The starting design was a 74-residue minibinder that laid two helices against a largely helical face of Cmr5, a CRISPR type III-B/RAMP module-associated protein from an Anaerolineales bacterium.

Target sequence: MKTAEAESNQAIFLQQQIDLYTEELVEMADKTLSEARMKKIVKDRNGLKTAQLNNLLGVAQESPSVAPIRNWVHFQMGRRETSRAWSDSGFGEDVLNNLKEISKFAQEAVKAAFKDADITPTKKDLRETNLKMVRLYAGYLKRWFVARGGQN

Starting binder sequence: GLMTKEEFHKKNEKIYGKFMKKLKKLIKENPNASPEDLLELLEELYEEMNEEFEKLYEDYKKSKKLRKKLKKKQ

The predicted pose of the binder on its target:
Amino acid sequence: MKTAEAESNQAIFLQQQIDLYTEELVEMADKTLSEARMKKIVKDRNGLKTAQLNNLLGVAQESPSVAPIRNWVHFQMGRRETSRAWSDSGFGEDVLNNLKEISKFAQEAVKAAFKDADITPTKKDLRETNLKMVRLYAGYLKRWFVARGGQN
Amino acid sequence: GLMTKEEFHKKNEKIYGKFMKKLKKLIKENPNASPEDLLELLEELYEEMNEEFEKLYEDYKKSKKLRKKLKKKQ
Repeated sequence: MKTAEAESNQAIFLQQQIDLYTEELVEMADKTLSEARMKKIVKDRNGLKTAQLNNLLGVAQESPSVAPIRNWVHFQMGRRETSRAWSDSGFGEDVLNNLKEISKFAQEAVKAAFKDADITPTKKDLRETNLKMVRLYAGYLKRWFVARGGQN
Repeated sequence: GLMTKEEFHKKNEKIYGKFMKKLKKLIKENPNASPEDLLELLEELYEEMNEEFEKLYEDYKKSKKLRKKLKKKQ
């Protein structure tokens, strides 16, 4: 009753708050894979490719939280095979910085959704909200990449 | 001294190897942990390892910046 119904209502309120960040997440991805950066990426035969963004999306969908996603990006930045795409371009650093910013968005969304609630948010609420927003961001990265001539 | 690109890659591999060892140990030592308890422990491990990766990258980035300055002085 109170617990089950309150949790259901908070899930709706939380999703409404997440939806309010859609434009910011789209814009963040836009800036990460800007026209200028994409111009350089397309010219580089060893630059970022669709497969690497598909891999990011896969890791984001499989991971139970953001921390392993951040871990995966860090690993790509230092790995011989992928560091040109992820580190040399500055792309990986920008993604990681944006994941930190999205964590702040998630904290704000949870705070707003639970502002007048009888229940308090849990670590799970924050973890899942952060993860949803990161998944959206990763999806928008791929969409901008494809739209701006990104190659397989 | 200044960190070379090869040193960056090798240190990156060492951090990942350390992570994999800790991950295997964590799972082995907690066979009866609930999914939620295990996730909490994994979060702490990931945060620790991400801090190590971040520090490594910052050190490498400083080395790259300094090399670029030294080239321009020539």

The structures and effects described here come from a structural model, so they are plausible predictions that no experiment has checked.

The binder's first helix lay over the target's Phe75, Met77 and Gly78 and the loop bearing Arg80. Its second helix ran from the target's Pro64 and Arg127, past Asn71 and His74, to Glu93. Salt bridges dotted the edges. Each design below was made from the running best, initially this starting design, and compared with it. Every changed residue belongs to the binder.

The first design changed glutamate 6 to glutamine, histidine 9 to glutamine, leucine 39 to aspartate and lysine 61 to glutamate, and was predicted to bind more weakly. Gln9 found a hydrogen bond to the target's Ser83, but Gln6 lost the salt bridge to Arg80 and Asp39 gave up most of the packing on Pro64 and Arg127. Glu61 put a negative charge beside the target's Glu93, where lysine had formed a salt bridge.

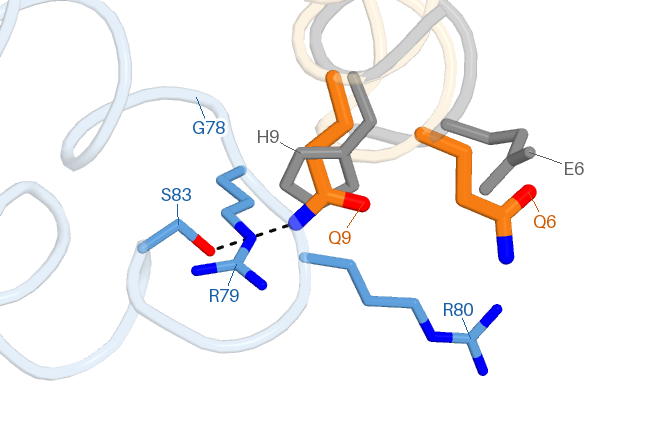
Histidine 9 to glutamine and glutamate 6 to glutamine near the target's Gly78, Arg80 and Ser83, with old side chains gray, new ones orange and target residues blue. Each close-up shows one of several predicted models, with close polar atoms joined by dashes; only those that persist from model to model count as bonds in the text.

Changing lysine 5 to glutamate, leucine 39 to methionine, methionine 49 to leucine and phenylalanine 53 to isoleucine was predicted to impair binding severely. The charge reversal at position 5 broke a salt bridge with the target's Asp88, and Met39 kept Pro64 but lost Arg127. Ile53 still met His74 and Leu49 settled against Asn71, but the first helix lost contacts with the target's Phe75, Met77 and Gly78.

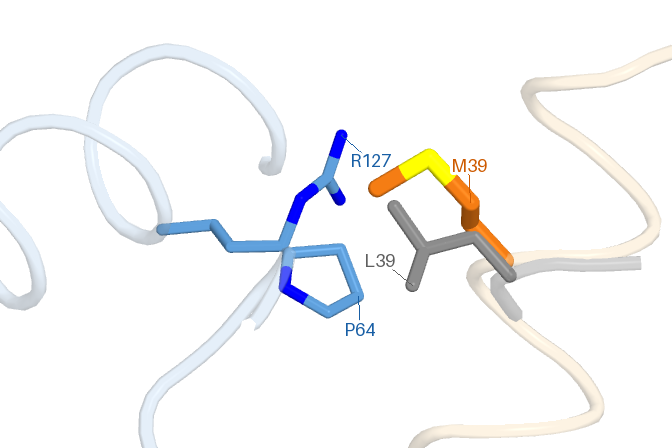
Leucine 39 to methionine, with the target's Pro64 and Arg127.

Glutamate 6 to alanine, alone, was predicted to be neutral. Its salt bridge with the target's Arg80 disappeared, suggesting that this pair contributed little. Charge pairs exposed to water often gain little over being separately solvated.

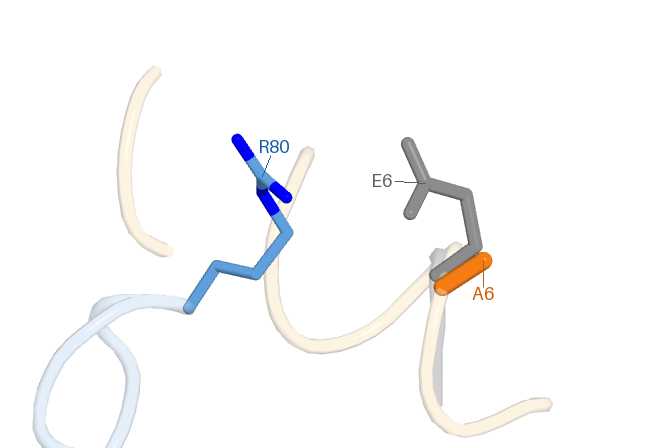
Glutamate 6 to alanine, with the target's Arg80.

Glutamate 6 to lysine, glutamate 40 to leucine, glutamate 54 to lysine and lysine 61 to glutamate were together expected to reduce affinity sharply. Salt bridges to the target's Arg80, Lys100 and Glu93 all vanished, and Leu40 made no lasting contact. Each reversal replaced a complementary charge with one matching its former partner, which may have added up to the large penalty.

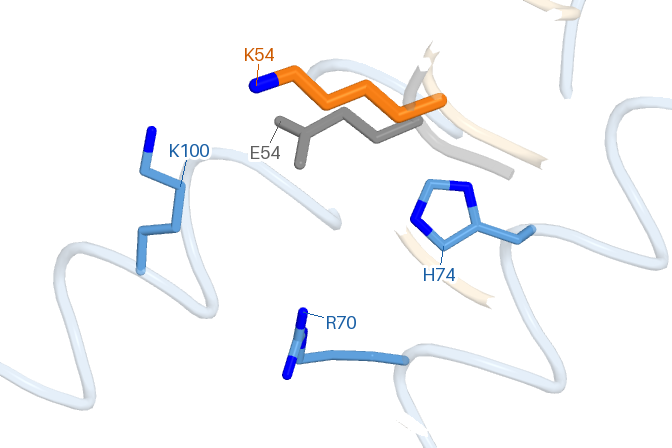
Glutamate 54 to lysine, with the target's Arg70, His74 and Lys100.

The next design combined asparagine 12 to phenylalanine, tyrosine 16 to asparagine, glutamate 43 to aspartate and asparagine 50 to phenylalanine, and was predicted to be deleterious. Phe12 lay on the target's Phe75 and Gly78 but could not keep asparagine's hydrogen bond to the Phe75 backbone. Asn16 still touched Phe75, the shorter Asp43 lost Ser65, and Phe50 rested on Arg70 and His74 without the old hydrogen bonds. No single change could be blamed.

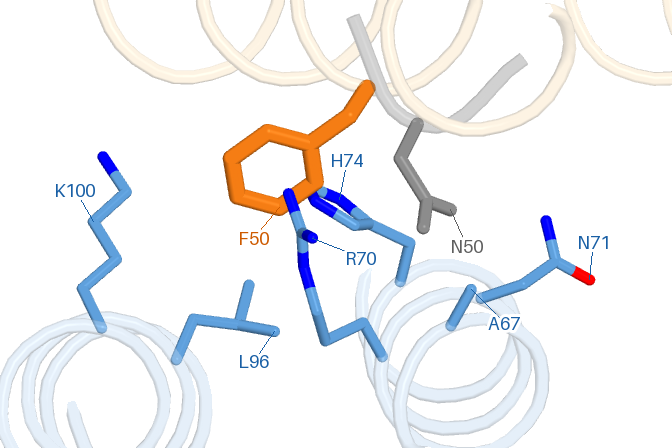
Asparagine 50 to phenylalanine, with the target's Ala67, Arg70, Asn71 and His74.

With only asparagine 12 changed to aspartate, the binder was predicted to bind more weakly. Asp12 stayed against the target's Gly78 but lost the hydrogen bond to the Phe75 backbone. The side chains are nearly the same shape, but only the amide can donate a hydrogen bond to a backbone carbonyl, which probably explains the difference.

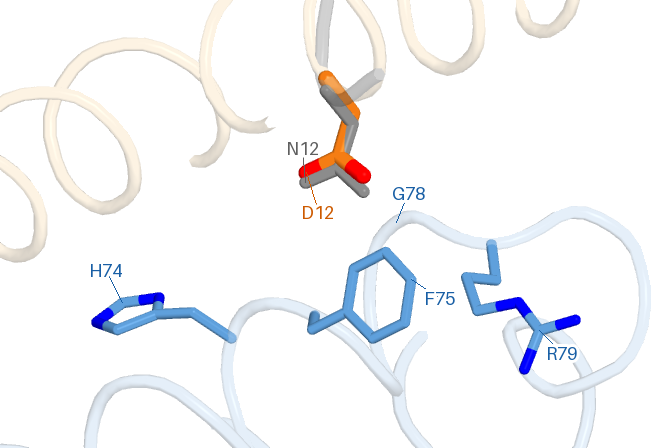
Asparagine 12 to aspartate, with the target's His74, Phe75 and Gly78.

Glutamate 40 to glutamine was expected to leave affinity about the same. Both side chains only grazed the target's Lys123, so the charge apparently had little to do there.

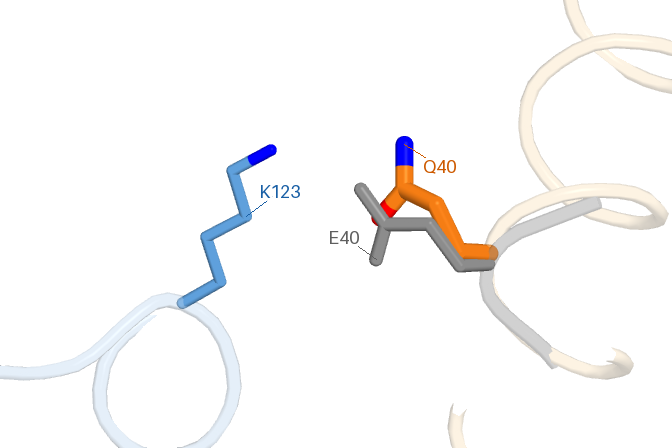
Glutamate 40 to glutamine, with the target's Lys123.

Asparagine 50 to phenylalanine, this time alone, was predicted to improve binding. Asparagine had hydrogen-bonded to the target's Ala67 and Asn71. The ring instead packed against Arg70 and His74, with a backbone hydrogen bond to Asn71. Flat aromatic faces suit arginine and histidine neighbours, and that fit seems to have outweighed the lost polar contacts, including the binder's Glu54 bridge to Lys100. The earlier penalty with Phe50 therefore probably arose from its companion changes. This design became the running best.

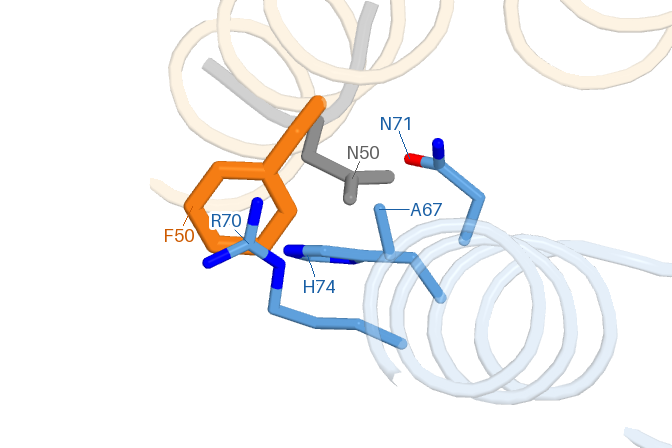
Asparagine 50 to phenylalanine, with the target's Ala67, Arg70, Asn71 and His74.

Asparagine 12 to glutamate was predicted to be strongly deleterious. In the running best, Asn12 hydrogen-bonded to the backbone of the target's Phe75 and Gly78. With glutamate, the model could not place the binder reliably, leaving no new contacts to interpret. As with aspartate, an acid presumably suited this stretch of backbone poorly.

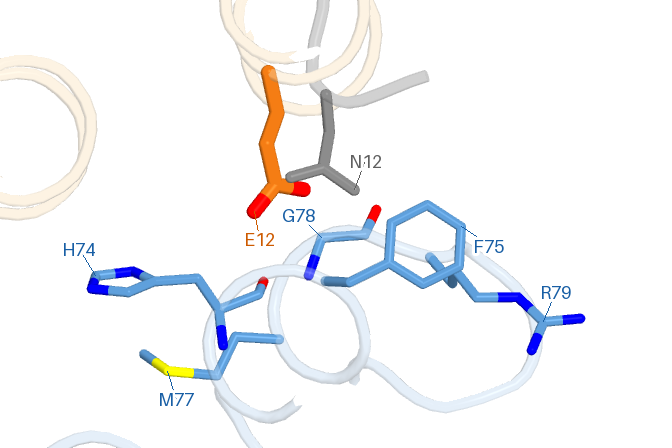
Asparagine 12 to glutamate, with the target's His74, Phe75 and Gly78.

A design with phenylalanine 8 to tyrosine, histidine 9 to phenylalanine, asparagine 32 to glutamine and tyrosine 46 to serine was predicted to bind more tightly. Tyr8 kept its packing on the target's Met77 and Gly78 and added a hydrogen bond to the Gly78 backbone. Phe9 gave up histidine's hydrogen bond but spread across Gly78, Arg79, Arg80 and Ser83. Ser46 retained tyrosine's contacts with Ala67, Pro68 and Asn71, while loop position 32 stayed clear of the target.

The binder's Phe19 also came to rest on the target's Pro68 and Asn71, perhaps using room the smaller Ser46 left, and Asn12 gained a hydrogen bond to the His74 backbone. The credit could not be divided among the changes, and all four joined Phe50 in the running best.

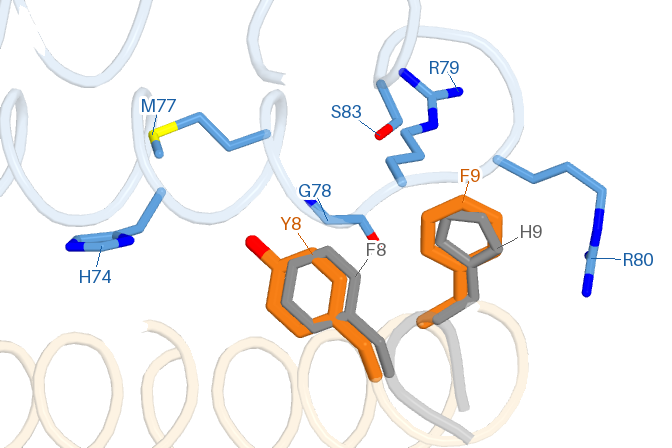
Histidine 9 to phenylalanine and phenylalanine 8 to tyrosine, with the target's Met77, Gly78, Arg79, Arg80 and Ser83.

Tyrosine 57 to phenylalanine was predicted to be neutral. The ring still lay on the target's His74 and Met77 and now touched Glu93 as well, so the hydroxyl seemed dispensable. Tyr57 was kept.

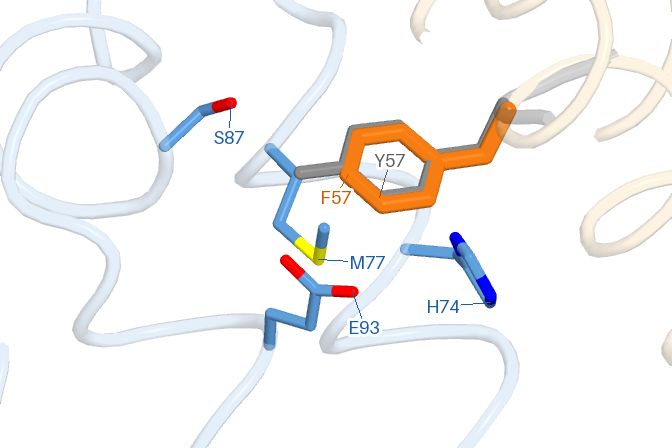
Tyrosine 57 to phenylalanine, with the target's His74, Met77 and Glu93.

Together, tyrosine 8 to valine, phenylalanine 9 to methionine, tyrosine 16 to methionine and glutamate 54 to aspartate were predicted to impair binding greatly. Val8 no longer reached the target, Met9 lost Arg79 and Ser83, and the binder's Asn12 lost its hydrogen bonds to Phe75 and Gly78. Met16 stayed well packed, and Asp54 traded a hydrogen bond to His74 for a salt bridge to Lys100. Stripping rings from the first helix plausibly loosened its seating.

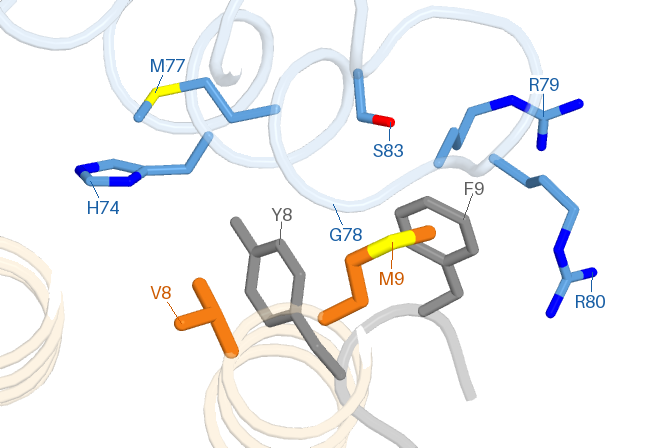
Phenylalanine 9 to methionine and tyrosine 8 to valine, with the target's Met77, Gly78, Arg79, Arg80 and Ser83.

Phenylalanine 50 to glutamine was expected to reduce affinity. Gln50 hydrogen-bonded to the target's Arg70 but no longer packed on His74, and the binder's Phe19 came away from Pro68 and Asn71. The new hydrogen bond apparently could not replace the ring's broad contact.

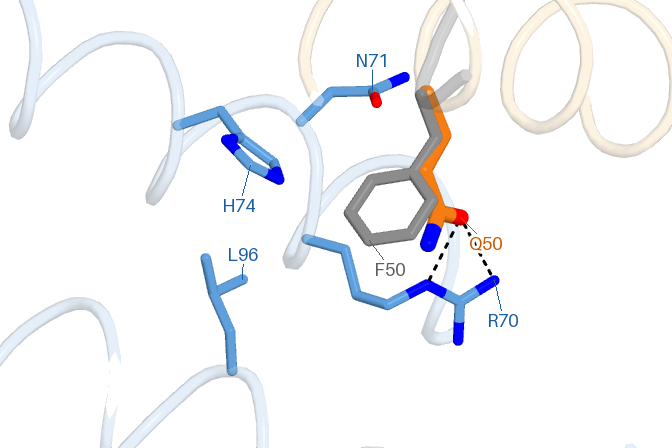
Phenylalanine 50 to glutamine, with the target's Arg70, Asn71 and His74.

For phenylalanine 53 to methionine, the prediction was weaker binding. Met53 kept the target's His74 but lost Asn71, and the binder's Tyr8 and Asn12 lost hydrogen bonds to Gly78 and His74, respectively. The rigid ring may have helped hold the neighbouring helix in position.

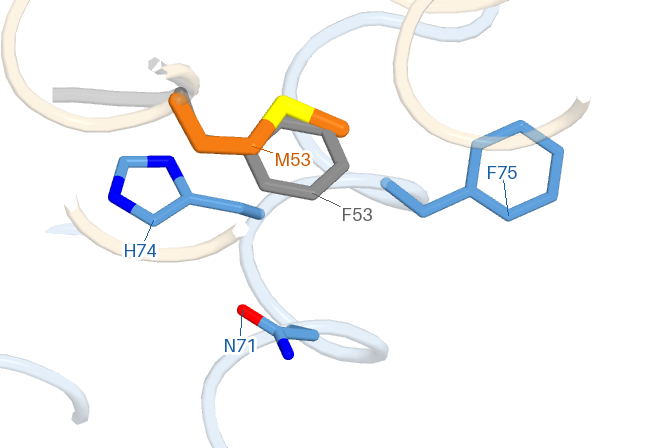
Phenylalanine 53 to methionine, with the target's Asn71, His74 and Phe75.

Phenylalanine 19 to leucine, glutamate 43 to leucine, serine 46 to asparagine and phenylalanine 50 to proline gave a design predicted to bind much more weakly. Leu19 lost the target's Pro68, and Leu43 still packed on Arg127 but lost glutamate's salt bridge to it. Asn46 added a hydrogen bond to Asn71 while leaving Ala67. Pro50 retained only Arg70 and, lacking a backbone NH, may also have distorted the second helix.

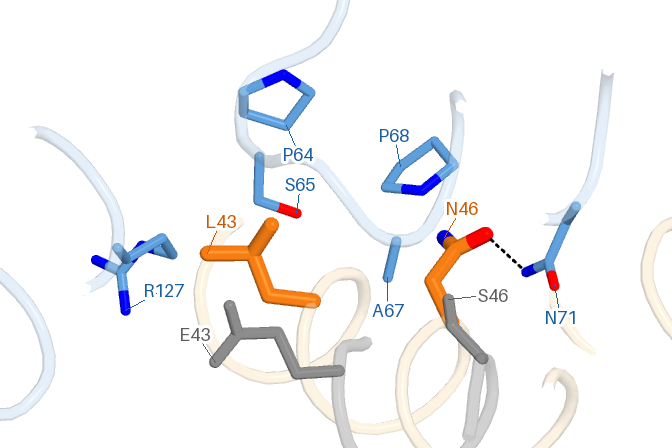
Serine 46 to asparagine and glutamate 43 to leucine, with the target's Pro64, Ala67, Pro68, Asn71 and Arg127.

Changing lysine 5 to methionine, phenylalanine 19 to isoleucine, glutamate 36 to valine and leucine 39 to glutamate was expected to reduce affinity greatly. Met5 and Val36 forfeited salt bridges to the target's Asp88 and Arg127, and Ile19 lost Pro68. Glu39 made its own bridge to Arg127, which apparently did not offset these losses.

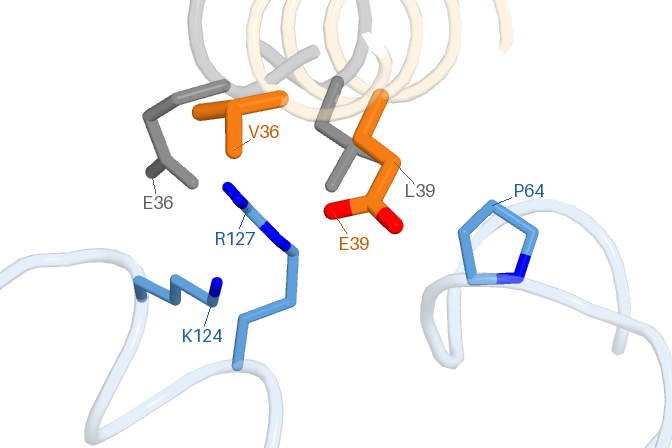
Leucine 39 to glutamate and glutamate 36 to valine, with the target's Pro64, Lys124 and Arg127.

On its own, phenylalanine 19 to aspartate was predicted to be deleterious. The ring had covered the target's Pro68 and Asn71, whereas the short, charged side chain made no stable contact. The binder's Asn12 also lost hydrogen bonds to His74 and Gly78, suggesting that this packing helped steady the first helix.

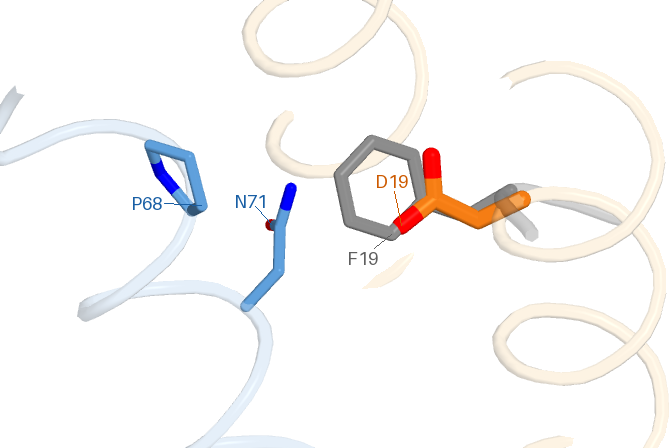
Phenylalanine 19 to aspartate, with the target's Pro68 and Asn71.

Phenylalanine 50 to methionine was predicted to impair binding. Met50 packed on the target's Arg70, Asn71 and His74, but the backbone hydrogen bond to Asn71 was gone, as were the binder's hydrogen bonds from Tyr8 to Gly78 and from Glu54 to His74. A flexible hydrophobic chain seemed a poorer fit here than a flat ring.

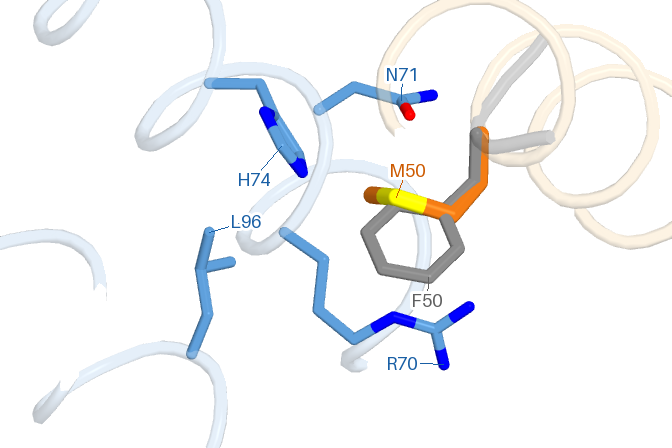
Phenylalanine 50 to methionine, with the target's Arg70, Asn71 and His74.

The best design overall carried Tyr8, Phe9, Gln32, Ser46 and Phe50. It had a confidently modelled interface and was predicted to bind much more tightly than the starting design.

Final binder sequence: GLMTKEEYFKKNEKIYGKFMKKLKKLIKENPQASPEDLLELLEELSEEMFEEFEKLYEDYKKSKKLRKKLKKKQ

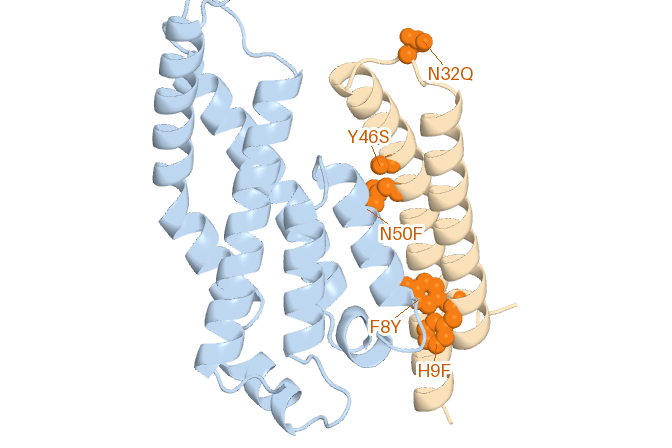
The whole final complex, with the target pale blue, the binder pale orange and side chains that differ from the start as orange spheres.

For this target, the predictions favor aromatic packing around a well-placed polar side chain. Single changes supported phenylalanine at binder position 50 against the target's Arg70 and His74, at 53 against Asn71 and His74, and at 19 against Pro68 and Asn71. They also favored asparagine at 12, hydrogen-bonded to the target's backbone at His74, Phe75 and Gly78. Either tyrosine or phenylalanine served at 57. Tyr8 and Phe9 around the target's Gly78, and a small Ser46 by Pro68, were favored only as a group.

At the edges, the predictions lean toward keeping the binder's Lys5 and Lys61 opposite the target's Asp88 and Glu93, and Glu36, Leu39 and Glu43 around Arg127, although these were changed only in combinations. Binder positions 6 and 40 tolerated losing their charge. The models argue against acids at 12 or 19, flexible replacements for the rings at 50 and 53, and, less certainly, proline in the second helix or reversing several edge charges at once.